Client: What surface of the target does the binder cover?

Consultant: It covers a largely hydrophobic patch on the helices of a type II toxin-antitoxin RelE/ParE family toxin, along with the edge of the adjoining N-terminal strand. All structures and binding outcomes here are computed estimates, untested by experiment.

Client: The target sequence is: MRLVITRAATRDLAEIEAFIARDSASAARRFVLKLLDACEGLVDQPRAYAEVGVQNLRKRPFDDYLIFYRLSETVEIVRILHAARDWVRLLDPATD

The starting nanobody, numbered sequentially rather than by an antibody scheme, is: DVQLVESGGGLVQPGGSLRLSCAASGFLFSDYAMGWFRQAPGKEREFIGAITKNGPSVFYAVSEKGRFTISRDNSKNTLYLQMNSLRPEDTAVYYCAANRNIFGILFQSPYWGQGTLVTVSS

Modelled complex:
Amino acid sequence: MRLVITRAATRDLAEIEAFIARDSASAARRFVLKLLDACEGLVDQPRAYAEVGVQNLRKRPFDDYLIFYRLSETVEIVRILHAARDWVRLLDPATD
Amino acid sequence: DVQLVESGGGLVQPGGSLRLSCAASGFLFSDYAMGWFRQAPGKEREFIGAITKNGPSVFYAVSEKGRFTISRDNSKNTLYLQMNSLRPEDTAVYYCAANRNIFGILFQSPYWGQGTLVTVSS
């Protein structure tokens, strides 16, 4: 099964890295590596996590973040957002 | 002493296929993540995909829509990019990249090859 990452999810990872790196660059790198590992693990268990109910998305919790992905012939990583954010709004396809 | 040398570029007709190779030296290939990028004239370098050092995991950019396949052969110290259903929009210089992990490919300064030109035209 193919693992795909969107440009939006890549930008989300860069923002997470930059936020943590303000306190510790090494902690930021380790955390983003763990997030990427969690994304890879979805290939093995793609149906293990709850459906979001919109846009055919599922969400995997990881620490304080949610990995939003779409499952088809591929696992598509759509967004990676902090659980406390207004992610319902941020997932709205009307945003550019 | 790290060297990445891409090959296999050239002129191909729309709808055709092409396989690029990246020969690596100067580091233990099996300890590195590898990636492919491309840069069309006048545009920024674009991520195509990256493959982990030990797993079968490959992260692909959504824009290629399944037409490209990344693989590696650790016994030959070689990274591959199989490109199918080529379109004129795929015309670019294709670059191999290497770093210790996927984070390094995506967010740090990886080692870069010199590039190989792919031209898709009638």

How do they fit together?

Consultant: The binder's framework Tyr60 pairs its backbone with target Leu3 and Ile5. In CDR2, Phe59 lies between that strand and a helix, while Ser57 hydrogen-bonds to target Glu40. CDR3 spreads over the helices.

Client: Is binding predicted to be tighter or looser after the binder change p.Phe107Ile?

Consultant: Much tighter, and this mutant becomes the running best. In CDR3, Phe107 rests against target Thr10, Leu13 and Ala14; isoleucine keeps only Thr10 and Ala14. A compact, branched side chain may fit this helix face more comfortably than a broad ring.

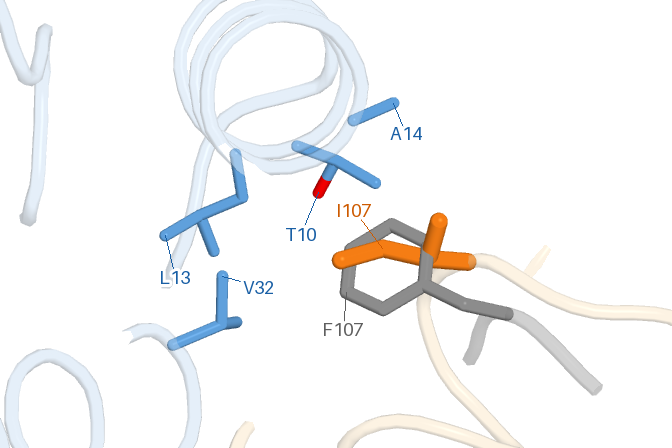
The change p.Phe107Ile, with the old side chain gray, the new one orange, and target Thr10, Leu13, Ala14 and Val32 blue. The close-ups each come from a single predicted structure, whose polar contacts are dashed; the text counts only contacts that most of the models share.

Client: Is p.Asn101Lys predicted to improve on the running best?

Consultant: No, it is a large step backward. Both side chains touch target Leu33 from CDR3, but lysine brings a positive charge near target Arg29, and binder Ile102 loses target Leu36. Repulsion may add to the difficulty of fitting a longer side chain.

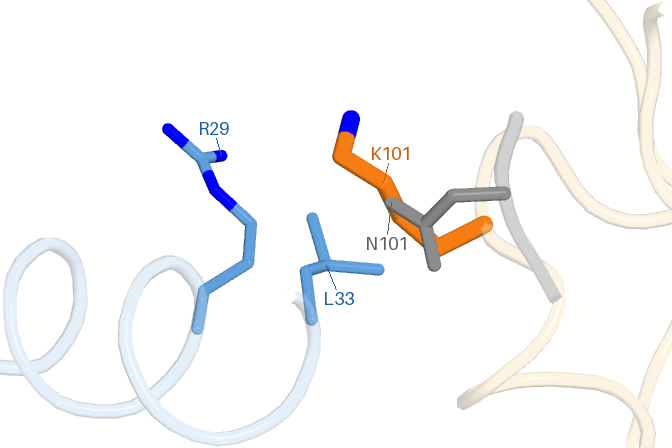
The change p.Asn101Lys beside target Arg29 and Leu33.

Client: Is p.Pro110Leu an upgrade or a downgrade?

Consultant: A predicted upgrade, and it is carried forward. Neither residue at this CDR3 position keeps steady contact with the target, but binder Phe103 gains target Leu13, Ala14 and Leu36. Replacing the rigid proline perhaps lets the loop settle against the helices.

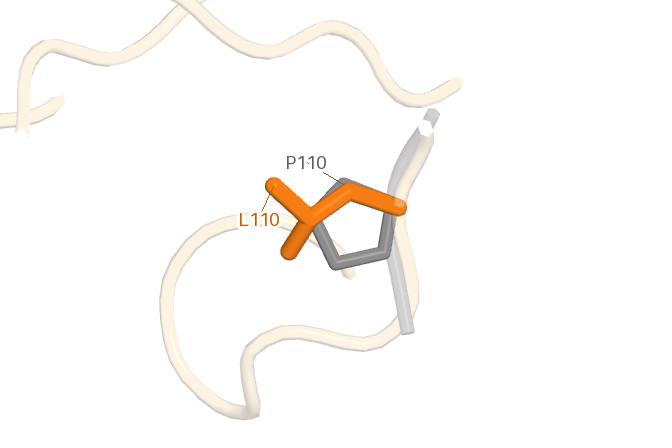
The change p.Pro110Leu, with no target residue near enough to draw.

Client: If p.Thr52Ala is made, does binding suffer?

Consultant: Yes, it is expected to. Thr52 in CDR2 only grazes target Glu40, and alanine has no lasting contact. Threonine's extra bulk may help support the loop.

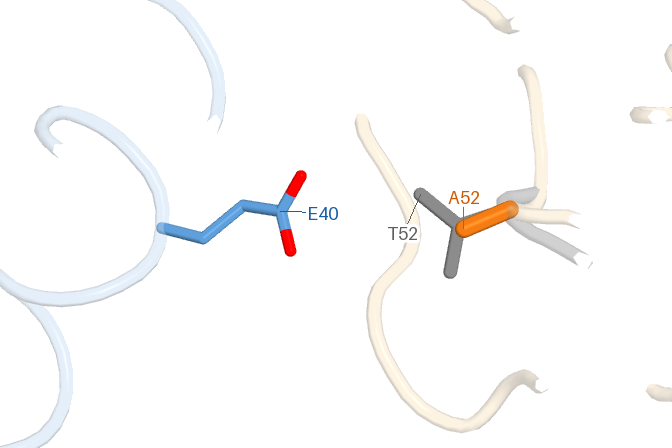
The change p.Thr52Ala near target Glu40.

Client: Does the p.Asn101Arg mutant gain or lose affinity against the running best?

Consultant: It loses a great deal of predicted affinity. Asparagine sits against target Leu33, whereas the arginine mutant cannot be placed reliably. Its length and charge may suit the site poorly, but there are no dependable contacts to confirm that.

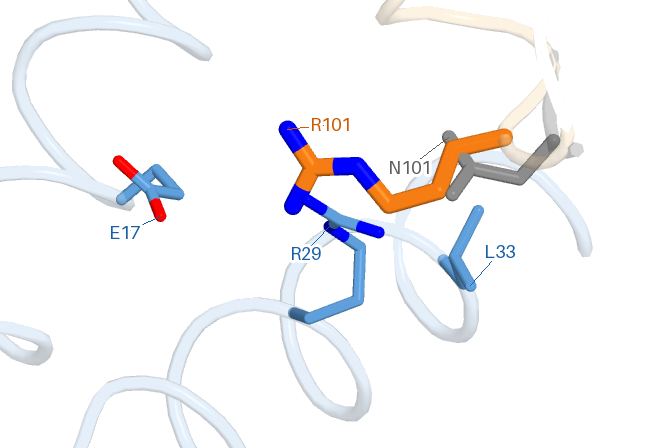
The p.Asn101Arg mutant laid onto the earlier design's pose, with target Glu17, Arg29 and Leu33.

Client: Tighter or looser after p.Phe59Met together with p.Asn101Gln?

Consultant: Far looser, as modelled. In the running best, binder Phe59 touches target Leu3, Ile5, Leu36, Cys39 and Glu40, and binder Asn101 meets target Leu33. The double mutant has no trustworthy bound arrangement, and the loss cannot be assigned to either change.

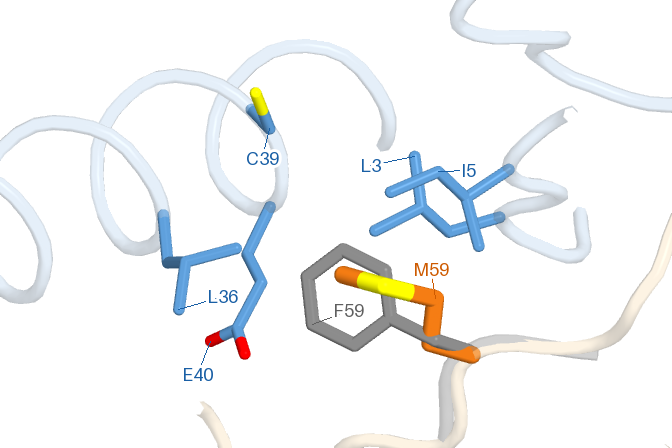
The change p.Phe59Met among target Leu3, Ile5, Leu36, Cys39 and Glu40.

Client: Is p.Ser57Thr with p.Leu106Ile a predicted improvement?

Consultant: No, a big step backward. Threonine keeps serine's hydrogen bond to target Glu40. In CDR3, Leu106 touches target Ile5 and Leu36, while isoleucine trades Ile5 for Thr10. Binder Tyr60 and Thr69 also lose hydrogen bonds to target Arg2, and binder Ile102 leaves target Leu36. Both changes add branching near the backbone, so either could disturb the fit.

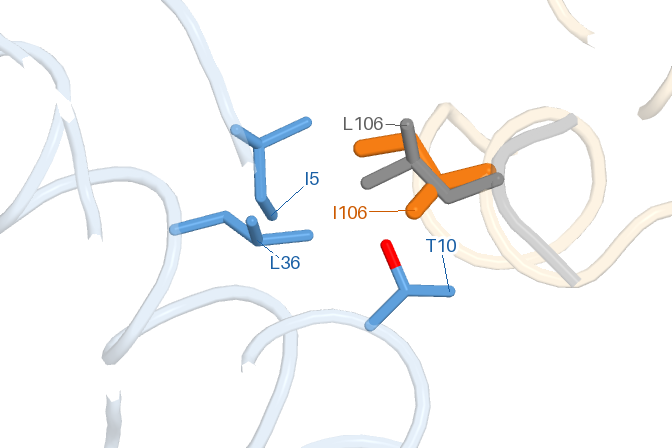
The change p.Leu106Ile beside target Ile5, Thr10 and Leu36.

Client: Is p.Thr52His with p.Phe59Met an upgrade or a downgrade?

Consultant: A predicted downgrade. Histidine turns a glancing contact with target Glu40 into a hydrogen bond, but binder Ser57 loses its own bond there. Methionine keeps target Leu3, Ile5 and Leu36 while giving up Cys39 and Glu40. Binder Val62 gains a backbone bond to target Ile5 and contact with target Glu76, yet binder Ile102 loses target Leu36. The gains apparently fail to cover the losses.

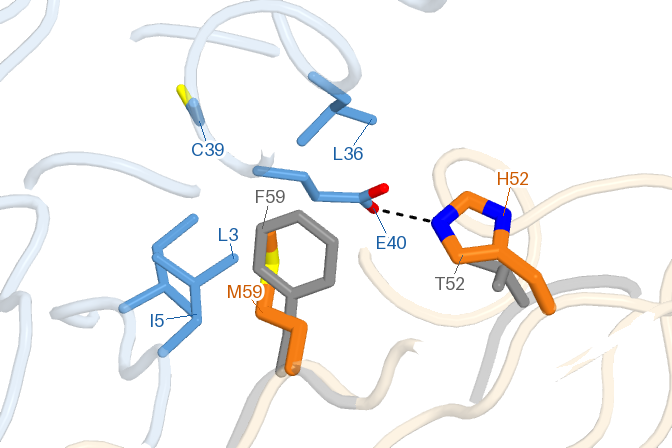
The changes p.Phe59Met and p.Thr52His with target Leu3, Ile5, Leu36, Cys39 and Glu40.

Client: Does binding suffer with p.Phe59Leu?

Consultant: Yes, severely, by prediction. Leucine touches Leu3, Val4 and Ile5 on the target strand but loses Leu36, Cys39 and Glu40 on the helix. Although binder Val62 makes the same gains as in the previous mutant, the ring seems necessary to span strand and helix fully.

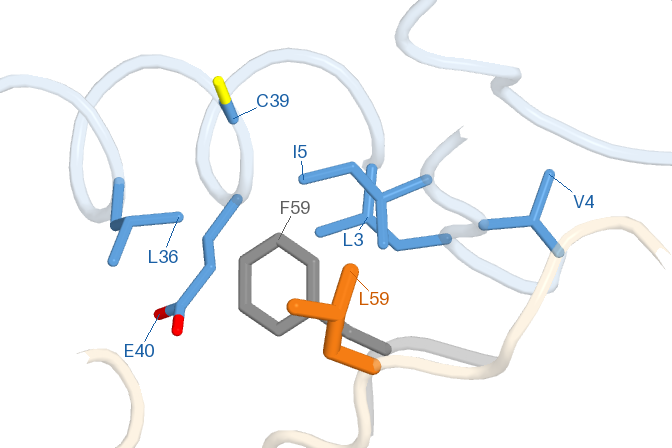
The change p.Phe59Leu with target Leu3, Val4, Ile5, Leu36, Cys39 and Glu40.

Client: Does p.Asn101Val gain or lose affinity?

Consultant: Its computed affinity falls sharply. With no dependable placement, it is unclear what becomes of the contact with target Leu33. Valine is small and uncharged, which suggests that asparagine's particular shape or polar amide matters.

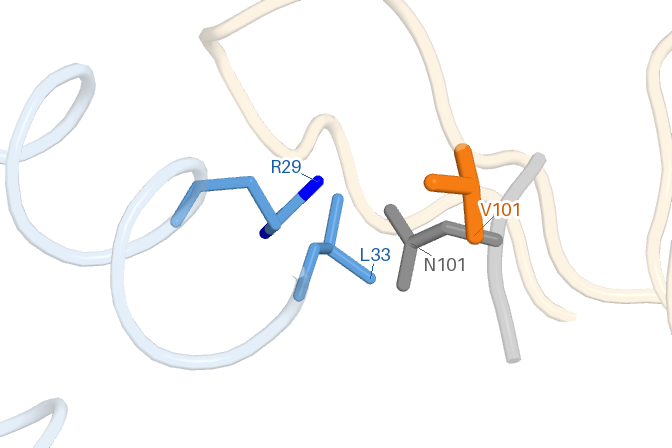
The p.Asn101Val mutant laid onto the earlier design's pose, with target Arg29 and Leu33.

Client: Tighter or looser after p.Asn101Tyr?

Consultant: Much looser, the prediction says. A ring could in principle cover target Leu33, where asparagine rests, but this mutant's position on the target is uncertain, so contacts cannot explain the result.

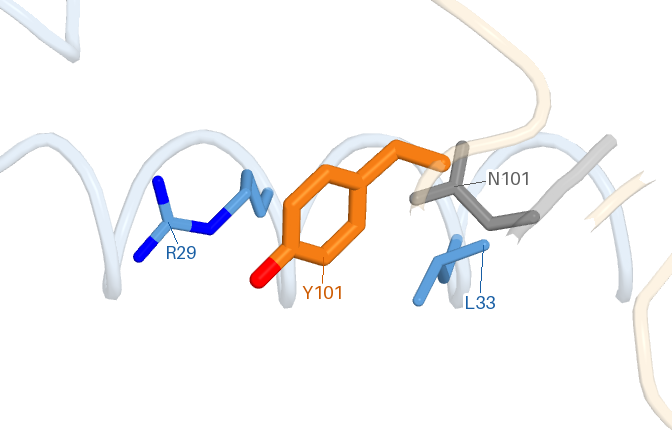
The change p.Asn101Tyr near target Arg29 and Leu33.

Client: Is p.Pro56Lys with p.Ser109Pro predicted to improve on the running best?

Consultant: Yes, it is an improvement, and both changes are kept. Neither position, in CDR2 and CDR3 respectively, steadily touches the target before or after. Binder Glu64 even loses its salt bridge to target Arg2, and binder Phe103 and Leu106 lose target Leu36. The contacts do not explain the gain; altered loop shape from either change is one possibility.

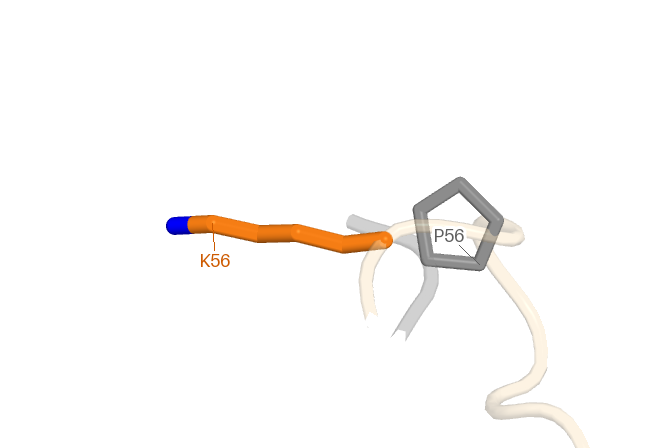
The change p.Pro56Lys, with no target residue close enough to show.

Client: Is p.Asn101Trp an upgrade or a downgrade?

Consultant: A steep predicted downgrade. Tryptophan extends the contact from target Leu33 to Arg29 and Val32. Binder Glu64 regains its salt bridge and binder Val62 reaches target Glu76, but binder Phe59 loses target Cys39. The large ring may shift the nanobody, touching more surface while fitting less well.

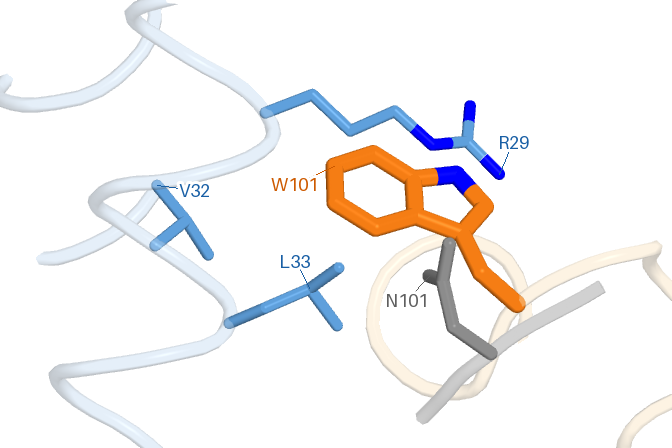
The change p.Asn101Trp beside target Arg29, Val32 and Leu33.

Client: If p.Thr52Val is made, does binding suffer?

Consultant: No, it is predicted to hold about steady, and the running best keeps threonine. Both residues just brush target Glu40, and binder Glu64 recovers its salt bridge to target Arg2. Valine resembles threonine without the hydroxyl, so, given alanine's result, the branched shape seems to be what counts.

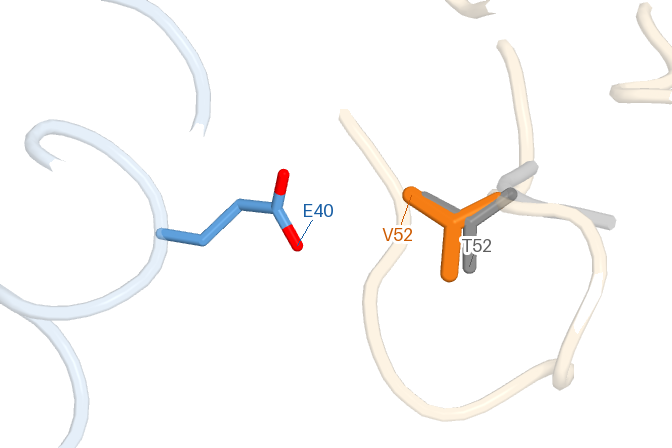
The change p.Thr52Val near target Glu40.

Client: Does p.Phe59Met alone gain or lose affinity?

Consultant: It is predicted to lose heavily. Methionine again holds target Leu3, Ile5 and Leu36 but misses Cys39 and Glu40, and binder Ile102 comes off target Leu36. Added contacts from binder Val62 and Glu64 do not rescue it. A flexible chain probably cannot fill the space as the flat ring does.

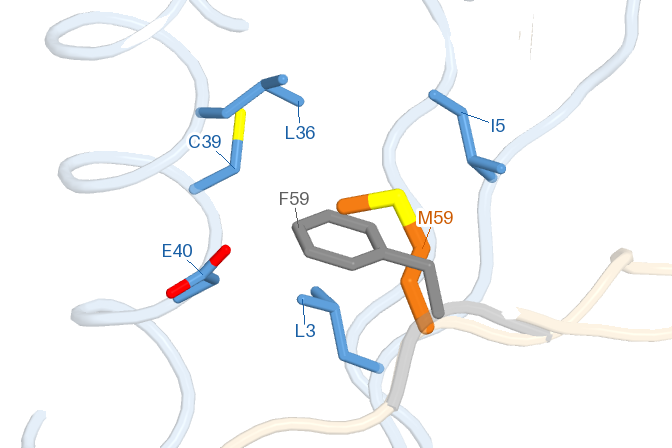
The change p.Phe59Met with target Leu3, Ile5, Leu36, Cys39 and Glu40.

Client: Tighter or looser after p.Ile102Leu?

Consultant: Looser, as modelled. Both isomers lean on target Leu36 from CDR3, and binder Leu106 regains that residue too, so the contacts offer no clear cause. Isoleucine's branching near the backbone may hold the loop in a better shape.

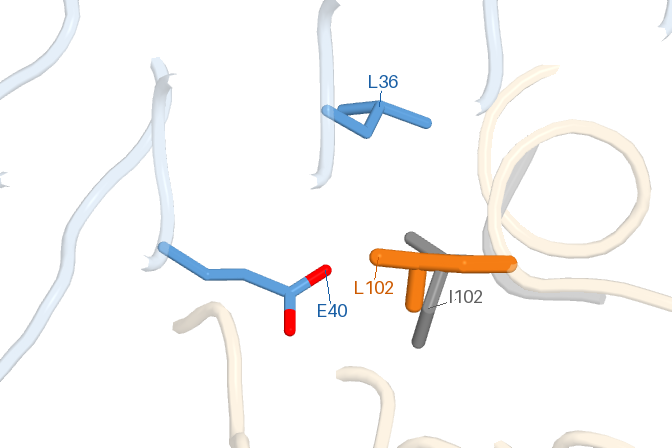
The change p.Ile102Leu beside target Leu36 and Glu40.

Client: Is p.Leu106Gln a predicted improvement?

Consultant: No, a major step backward. Leucine lies against target Ile5, while the glutamine mutant finds no convincing placement. A polar amide is plausibly a poor match for this hydrophobic spot.

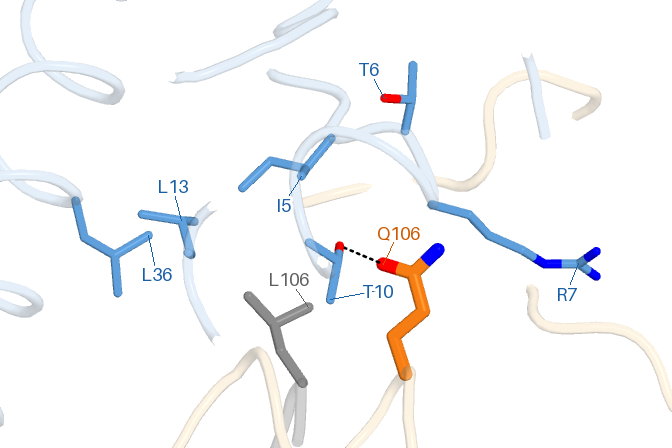
The change p.Leu106Gln with target Ile5, Thr6, Arg7, Thr10, Leu13 and Leu36.

Client: Which design is best overall?

Consultant: The one carrying p.Phe107Ile, p.Pro110Leu, p.Pro56Lys and p.Ser109Pro, which is predicted to bind far better than the start. Its interface is modelled with confidence, and its sequence is: DVQLVESGGGLVQPGGSLRLSCAASGFLFSDYAMGWFRQAPGKEREFIGAITKNGKSVFYAVSEKGRFTISRDNSKNTLYLQMNSLRPEDTAVYYCAANRNIFGILIQPLYWGQGTLVTVSS

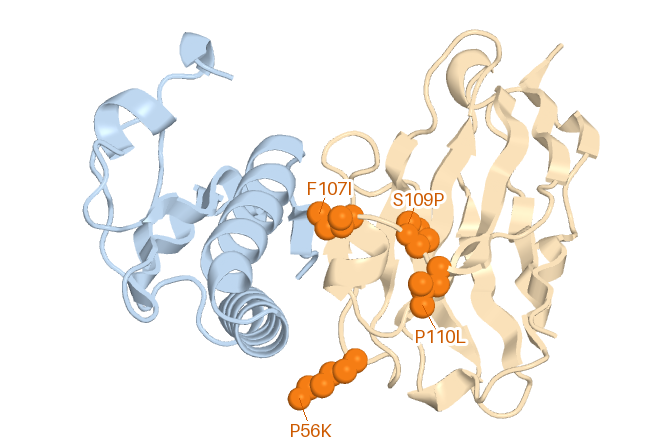
The final complex, with the target pale blue, the binder pale orange and the side chains that differ from the start as orange spheres.

Client: What does this target want from a binder?

Consultant: The predictions favor backbone pairing along its strand and closely fitted hydrophobic side chains over its helices. From the binder's framework, Tyr60 pairs with target Leu3 and Ile5, Val62 covers target Val4 and Thr6, and Phe68 makes a backbone hydrogen bond to target Arg2. In CDR2, the aromatic Phe59 bridges strand and helix, Ser57 bonds to target Glu40, and position 52 suits a small branched residue, threonine or valine.

In CDR3, they favor Asn101 against target Leu33, Ile102 against target Leu36, Phe103 across the helices, Leu106 against target Ile5, and the compact Ile107 against target Ala14. Away from direct contact, they favor binder Leu110, and Lys56 with Pro109 as a pair.

They argue against leucine or methionine at binder position 59, alanine at 52, leucine at 102 and a polar glutamine at 106. Basic, aromatic and valine replacements for binder Asn101 all fare much worse, even tryptophan, which touches more of the target.